# Minibinder edits against a Leptospira HicB-like antitoxin

This site on a HicB-like antitoxin domain protein from Leptospira poses a mixed chemical problem: an exposed strand edge and hydrophobic helix faces lie among charged side chains. A binder must cover the nonpolar surface without stranding the polar groups.

Target sequence: MISYPAILTEDKNEGGYTVEFPDLPGCITEGDTLEEALAFAKDALLLYLESIDSRKIKIPRPSERKGKNVFQIRPERKSGLRFS

Starting 67-residue binder: ELYLLRDGDRAEIYYDEESGLYFVEIRTPDGIVRIIALDEDGNLLAVASASVARRRRIMSRILELLR

A model of the two together, with the target as the first chain:
């Protein structure tokens, strides 16, 4: 069972939440609610991992992050993905 | 590969001259947009998902991230 830390930031000016993954540069999402942002984070995470896997790039290991705005996002397993 | 497309998905691939990046935009029937940014060599630079209603904002964040 593997998960990646995701950092959520509330946009108090424009509303909603942004999500970024410290281990996956360039993997970002936005949602109007916390639940929506987390759902989009899972979607973006899967696409990111599949994209680097198809390019034969080693999938980064999850780092350890703590904080009230940190959530653990688990990618859905796909045949062929490798995690260390 | 073509596994990025699912039933009813629409995909658009284009080059943005200002940024020098290739973009792949996938829109689902459910109103989700997925955006992949690649450099000229095909290296992955960004992946984003959002509602179609937030597409302009998420695109702006991608471009800010990569500047």
């Amino acid at each position: 069972m593997i998960s990646y830390p995701a950092i959520l930031t509330e946009d108090k000016n424009e509303g909603g939440y942004t999500v970024e993954f410290p281990d996956l540069p360039g993997c970002i999402t936005e949602g109007d609610t916390l639940e929506e942002a987390l759902a989009f984070a899972k979607d973006a995470l899967l696409l990111y991992l599949e994209s680097i896997d198809s390019r034969k790039i080693k999938i980064p290991r999850p780092s350890e992050r703590k904080g009230k705005n940190v959530f653990q996002i688990r990618p859905e397993r796909k045949s062929g993905l490798r995690f260390s | 590969e073509l596994y990025l497309l699912r039933d009813g998905d629409r995909a658009e691939i284009y080059y943005d001259e200002e940024s020098g990046l290739y973009f792949v935009e996938i829109r689902t029937p459910d109103g989700i947009v997925r955006i992949i940014a690649l450099d000229e060599d095909g290296n992955l630079l960004a992946v984003a998902s959002a509602s179609v209603a937030r597409r302009r904002r998420i695109m702006s964040r991608i471009l800010e991230l990569l500047r």

All structures and binding outcomes here are computer predictions, not measurements. Edited residues are always the binder's, and each design modifies the incumbent, the best binder so far.

Design 1. Given valine in place of Ala50 and tyrosine in place of Arg57, the variant is expected to bind about as well as the incumbent. Val50, on the interface strand, only grazes the target. Tyr57, on the helix, trades salt bridges with target Asp11 and Glu14 for packing against Glu30. Neither edit is kept.

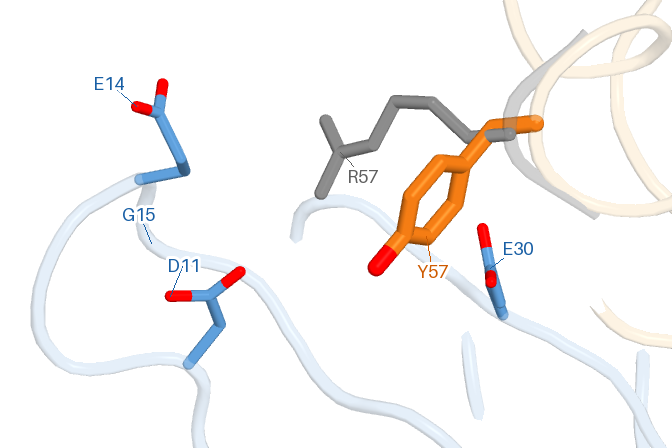
Tyrosine in place of Arg57 near target Asp11, Glu14 and Glu30, with the old side chain gray, the new orange and the target blue. Dashes in these pictures mark polar contacts in a single prediction; the discussion ignores those that don't recur across predictions.

Design 2. Leucine in place of Ser49, serine in place of Ala50 and tyrosine in place of Arg57 are expected to weaken binding. Leu49 makes backbone hydrogen bonds to target Ile28 and Glu30 but lacks serine's bond to target Asp43, possibly leaving that carboxylate poorly satisfied. Position 57 again loses its salt bridges. The incumbent stays.

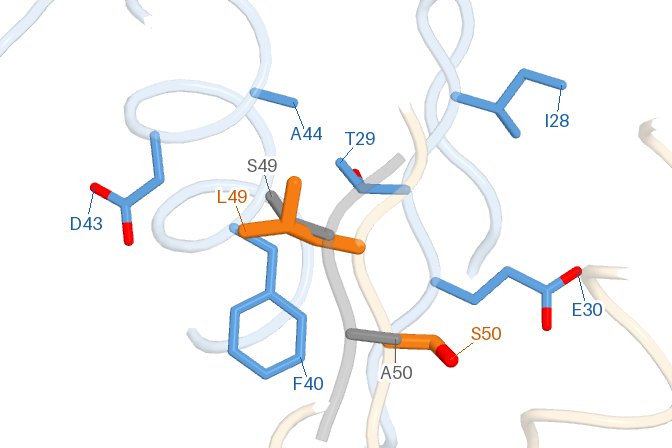
Leucine in place of Ser49 and serine in place of Ala50, with target Ile28, Glu30 and Asp43.

Design 3. With glutamate in place of Leu4, phenylalanine in place of Leu38 and alanine in place of Val47, predicted binding is judged better. Glu4 gives up contact with target Leu47, and Phe38 remains marginal. Ala47 keeps its backbone pairing with target Gly26 and Ile28 while releasing Ala44. A smaller side chain may seat the strand more comfortably, though no edit is isolated. All three carry forward.

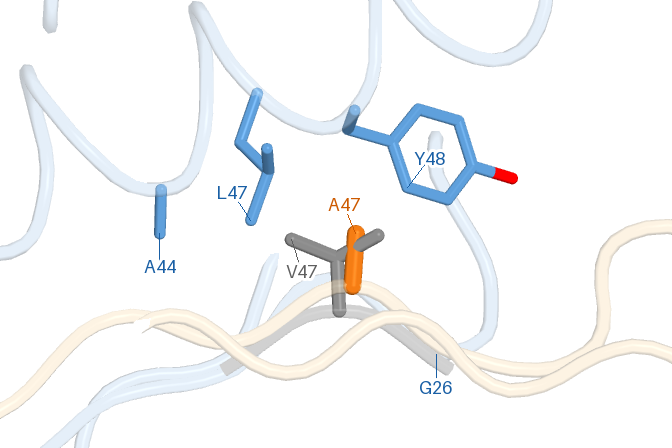
Alanine in place of Val47, with target Gly26, Ala44, Leu47 and Tyr48.

Design 4. Serine in place of Glu1 and alanine in place of Val52 together seem favorable to predicted binding. Neither loop position steadily touches the target before or after, so contacts do not explain the gain. Both edits join the incumbent.

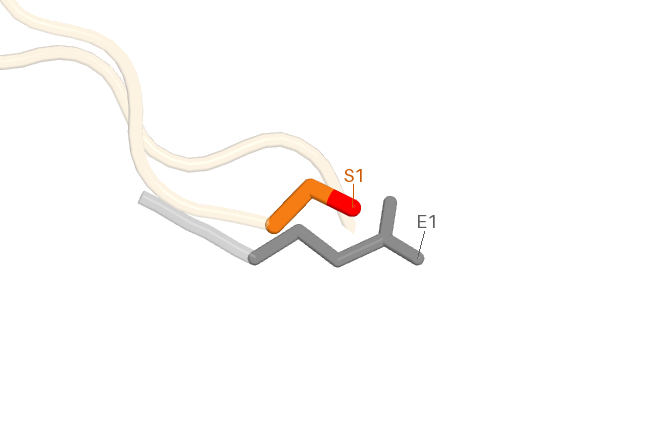
Serine in place of Glu1, with no target residue close enough to draw.

Design 5. Alanine in place of Ser49, histidine in place of Arg61: likely a looser binder than the incumbent, as modelled. Ala49 cannot hydrogen-bond to target Asp43. His61 finds target Glu20 but surrenders arginine's salt bridge with Glu30 and its bonds to the Val19 and Thr29 backbone. Either loss could matter, and both edits are dropped.

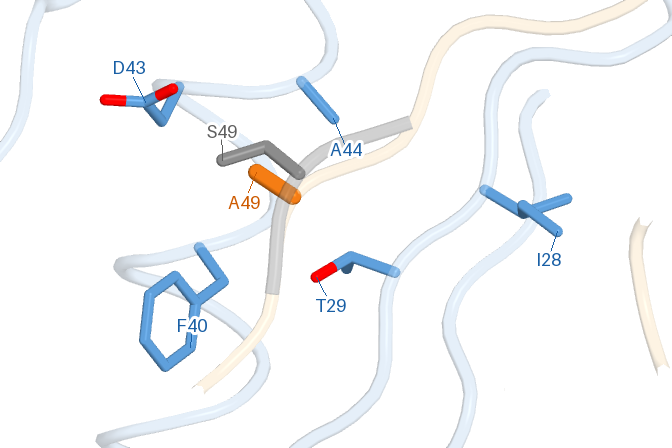
Alanine in place of Ser49, with target Thr29, Asp43 and Ala44.

Design 6. Given serine in place of Arg34, the variant is expected to fall far short of the incumbent in binding. From its strand, arginine forms a salt bridge with target Asp43, lies against Leu47 and Arg77, and bonds to the Lys78 backbone. Serine manages only a hydrogen bond to Asp43. This lone edit suggests that reach and charge matter here, so arginine stays.

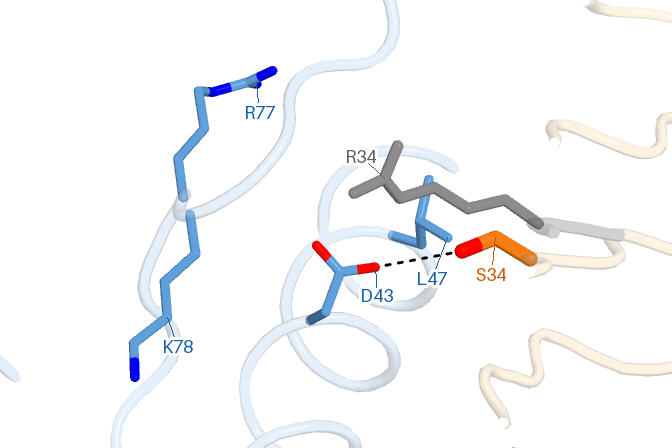
Serine in place of Arg34, with target Asp43, Leu47, Arg77 and Lys78.

Design 7. Threonine in place of Ile32, leucine in place of Ile58 and tyrosine in place of Leu65 are expected to weaken binding. Thr32 retains target Phe40 but loses Lys78 and Ser79, while Leu58 slackens against target Thr29 and Glu30. Tyr65 adds contacts with target Pro25, Gly26 and Ile28, apparently too little compensation. None is kept.

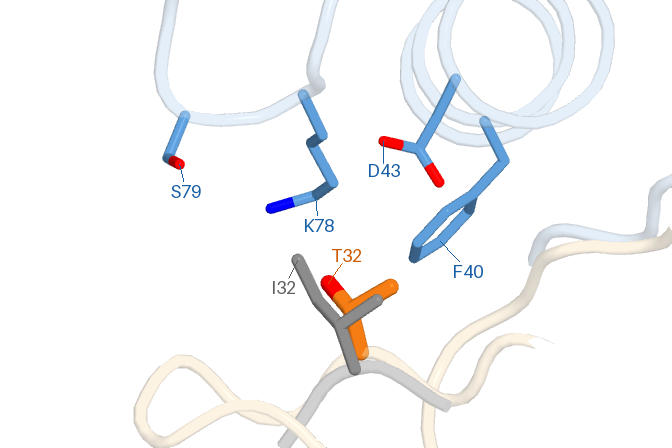
Threonine in place of Ile32, with target Phe40, Lys78 and Ser79.

Design 8. With tryptophan in place of Ile32 and lysine in place of Ile58, predicted binding is judged far worse. The complex cannot be modelled reliably. Tryptophan may be too bulky beside target Phe40, or lysine may pack poorly across target Thr29 and Glu30. Both isoleucines remain.

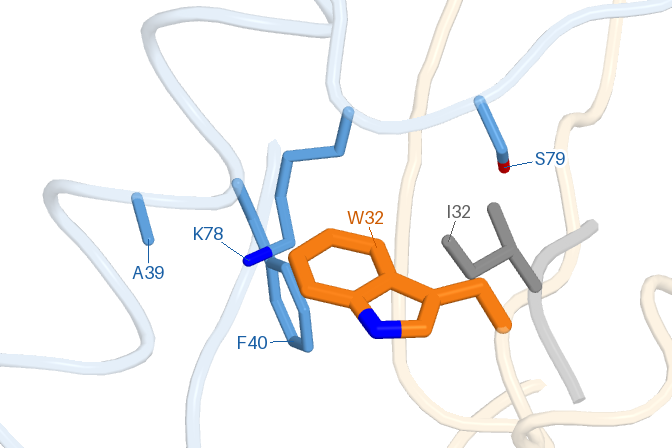
Tryptophan in place of Ile32, with target Ala39, Phe40, Lys78 and Ser79.

Design 9. Tyrosine in place of Asp30, arginine in place of Ala48 and glutamate in place of Arg57 seem highly unfavorable to predicted binding. No dependable binding geometry emerges. Plausibly, Arg48 crowds target Ile28, Glu57 repels arginine's former partners, target Glu14 and Glu30, or Tyr30 forfeits a loop bond to the target's Gly80 backbone. The incumbent stands.

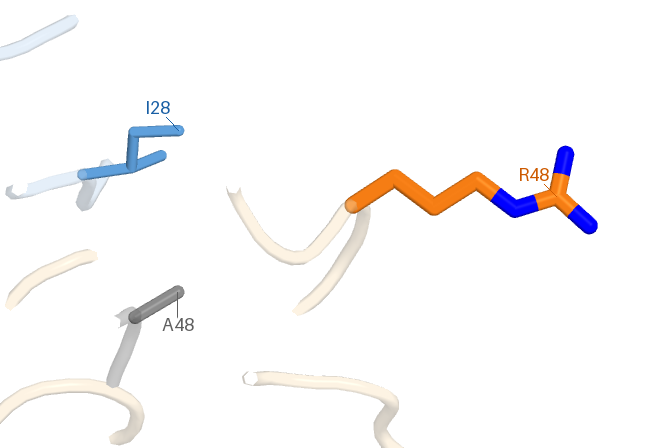
Arginine in place of Ala48 beside target Ile28, overlaid on the earlier design's pose.

Design 10. Methionine in place of Ile36, isoleucine in place of Ser49, leucine in place of Ala50: likely a far looser binder, as modelled. Met36 still covers target Leu47. Ile49 and Leu50 add packing on target Phe40 and Glu30, but the hydrogen bond to Asp43 disappears, as do contacts with target Arg77, Lys78 and Gly80. Extra bulk may shift the strand. All are discarded.

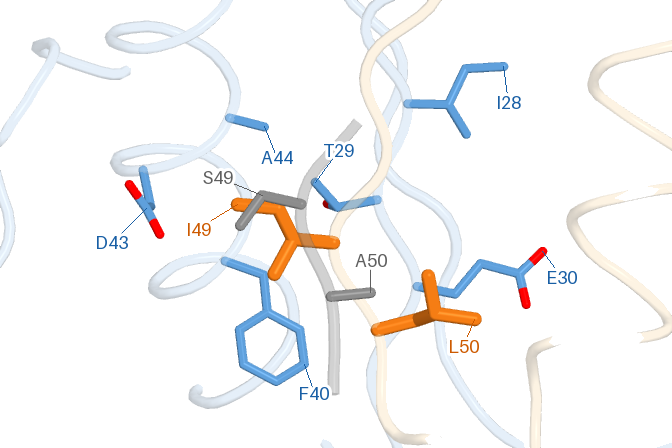
Isoleucine in place of Ser49 and leucine in place of Ala50, with target Glu30, Phe40 and Asp43.

Design 11. Given aspartate in place of Asn43, glutamine in place of Ala47 and leucine in place of Ala50, the variant is expected to bind far less well than the incumbent. Its placement is uncertain. Positions 43 and 50 previously only brush the target, so one suspect is Gln47, a long polar side chain where a methyl meets target Leu47 and Tyr48. Nothing carries forward.

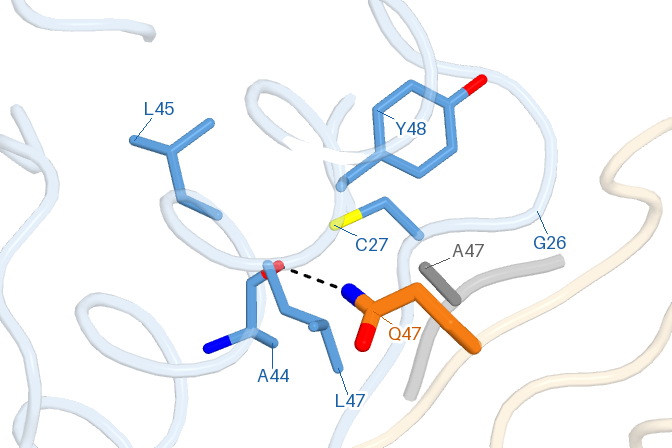
Glutamine in place of Ala47, with target Ala44, Leu47 and Tyr48.

Design 12. Asparagine in place of Arg34 and lysine in place of Ser51 are expected to weaken binding greatly. Lys51 keeps target Phe40 and gains salt bridges with Asp32 and Glu36, but Asn34 hardly reaches target Asp43 or Leu47. Losing arginine probably outweighs the new ion pairs. Both edits are dropped.

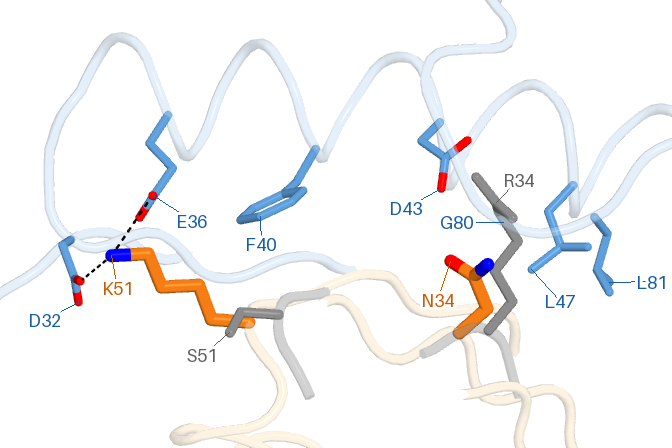
Asparagine in place of Arg34 and lysine in place of Ser51, with target Asp32, Glu36 and Asp43.

Design 13. With glutamine in place of Ser49 and lysine in place of Arg54, predicted binding is judged far worse. Gln49 still hydrogen-bonds to target Asp43, yet binder Arg34 loses its salt bridge there, hinting that size matters at 49 as well as polarity. In the loop, Lys54 holds target Asp32 but releases Glu30. The incumbent stays.

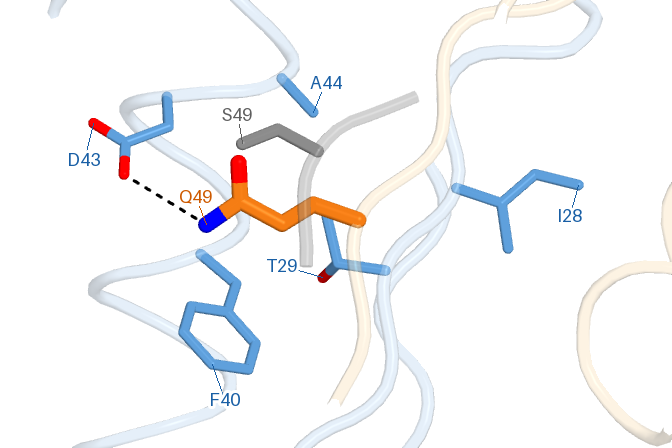
Glutamine in place of Ser49, with target Phe40, Asp43 and Ala44.

Design 14. Valine in place of Ala50, on its own, seems favorable to predicted binding. Valine suits strands and rests against target Thr29, which alanine only skims, while binder Ile58 regains target Ile28. In design 1, Tyr57 or the earlier background may have masked this benefit. The edit is kept.

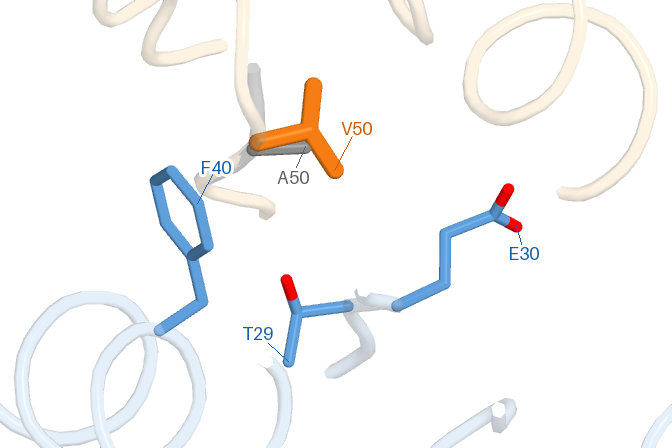
Valine in place of Ala50, with target Thr29, Glu30 and Phe40.

Design 15. Lysine in place of Arg34, tyrosine in place of Asn43, lysine in place of Arg54: likely a looser binder, as modelled. Lys34 loses the salt bridge with target Asp43 yet remains near the positive Arg77. Lys54 loses its salt bridge with target Glu30, and Tyr43 makes no lasting contact. Charge alone apparently cannot replace arginine's branched hydrogen-bonding group. None is retained.

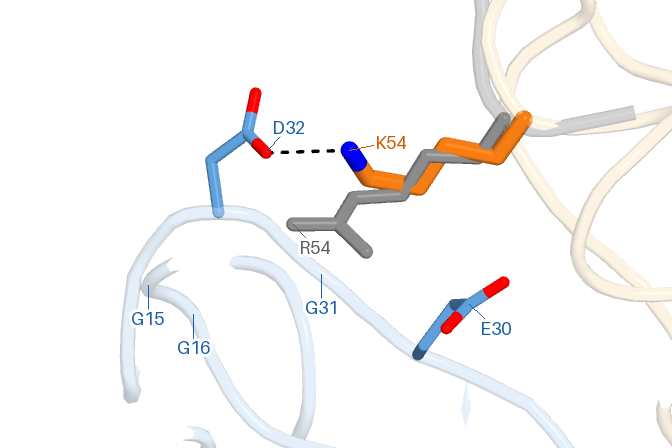
Lysine in place of Arg54, with target Gly15, Glu30 and Asp32.

Design 16. Given glutamate in place of Arg34 and valine in place of Ile62, the variant is expected to fall far below the incumbent in binding. No trustworthy complex results. Ile62 has little contact with target Ile28 to lose, so the likelier cause is Glu34, which replaces target Asp43's partner with a like charge. Both edits are discarded.

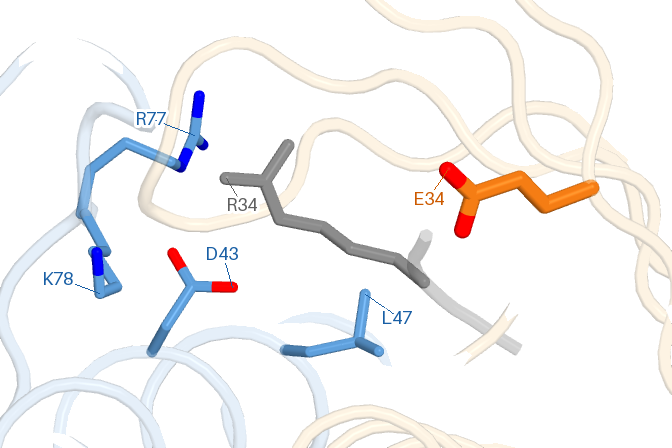
Glutamate in place of Arg34, overlaid on the earlier design's pose, with target Asp43, Leu47, Arg77 and Lys78.

Design 14, which includes the edits of designs 3 and 4, is the overall best. It has a confidently modelled interface and is predicted to bind far better than the start.

Final sequence: SLYELRDGDRAEIYYDEESGLYFVEIRTPDGIVRIIAFDEDGNLLAAASVSAARRRRIMSRILELLR

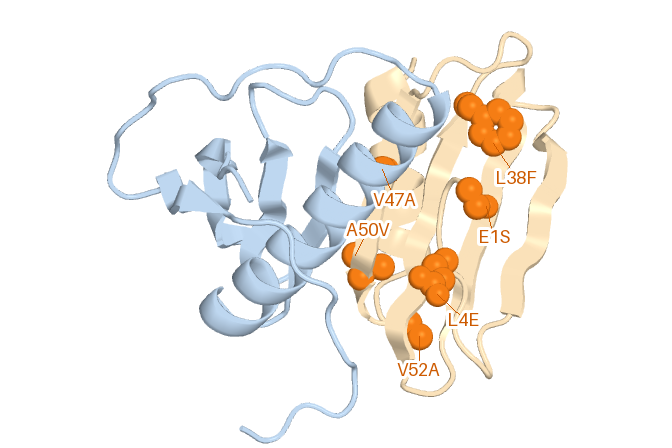
The final complex, with the target pale blue, the binder pale orange and side chains that differ from the start as orange spheres.

The predictions favor a binder strand paired with the target's Gly26–Thr29 edge, carrying small Ala47 and Ala48, a compact hydrogen-bonding Ser49 and a modestly larger Val50. They favor binder Arg34 against target Asp43, the clearest single preference, and binder Arg54, Arg57 and Arg61 around target Glu30. Binder Ile32, Ile36 and Ile58 supply nonpolar cover for target Phe40, Leu47 and Ile28, respectively. Though mostly from combined edits, the results argue against bulk at binder positions 47–49, oversized or polar replacements for Ile32, and exchanging interface arginines for shorter residues, acids or even lysine.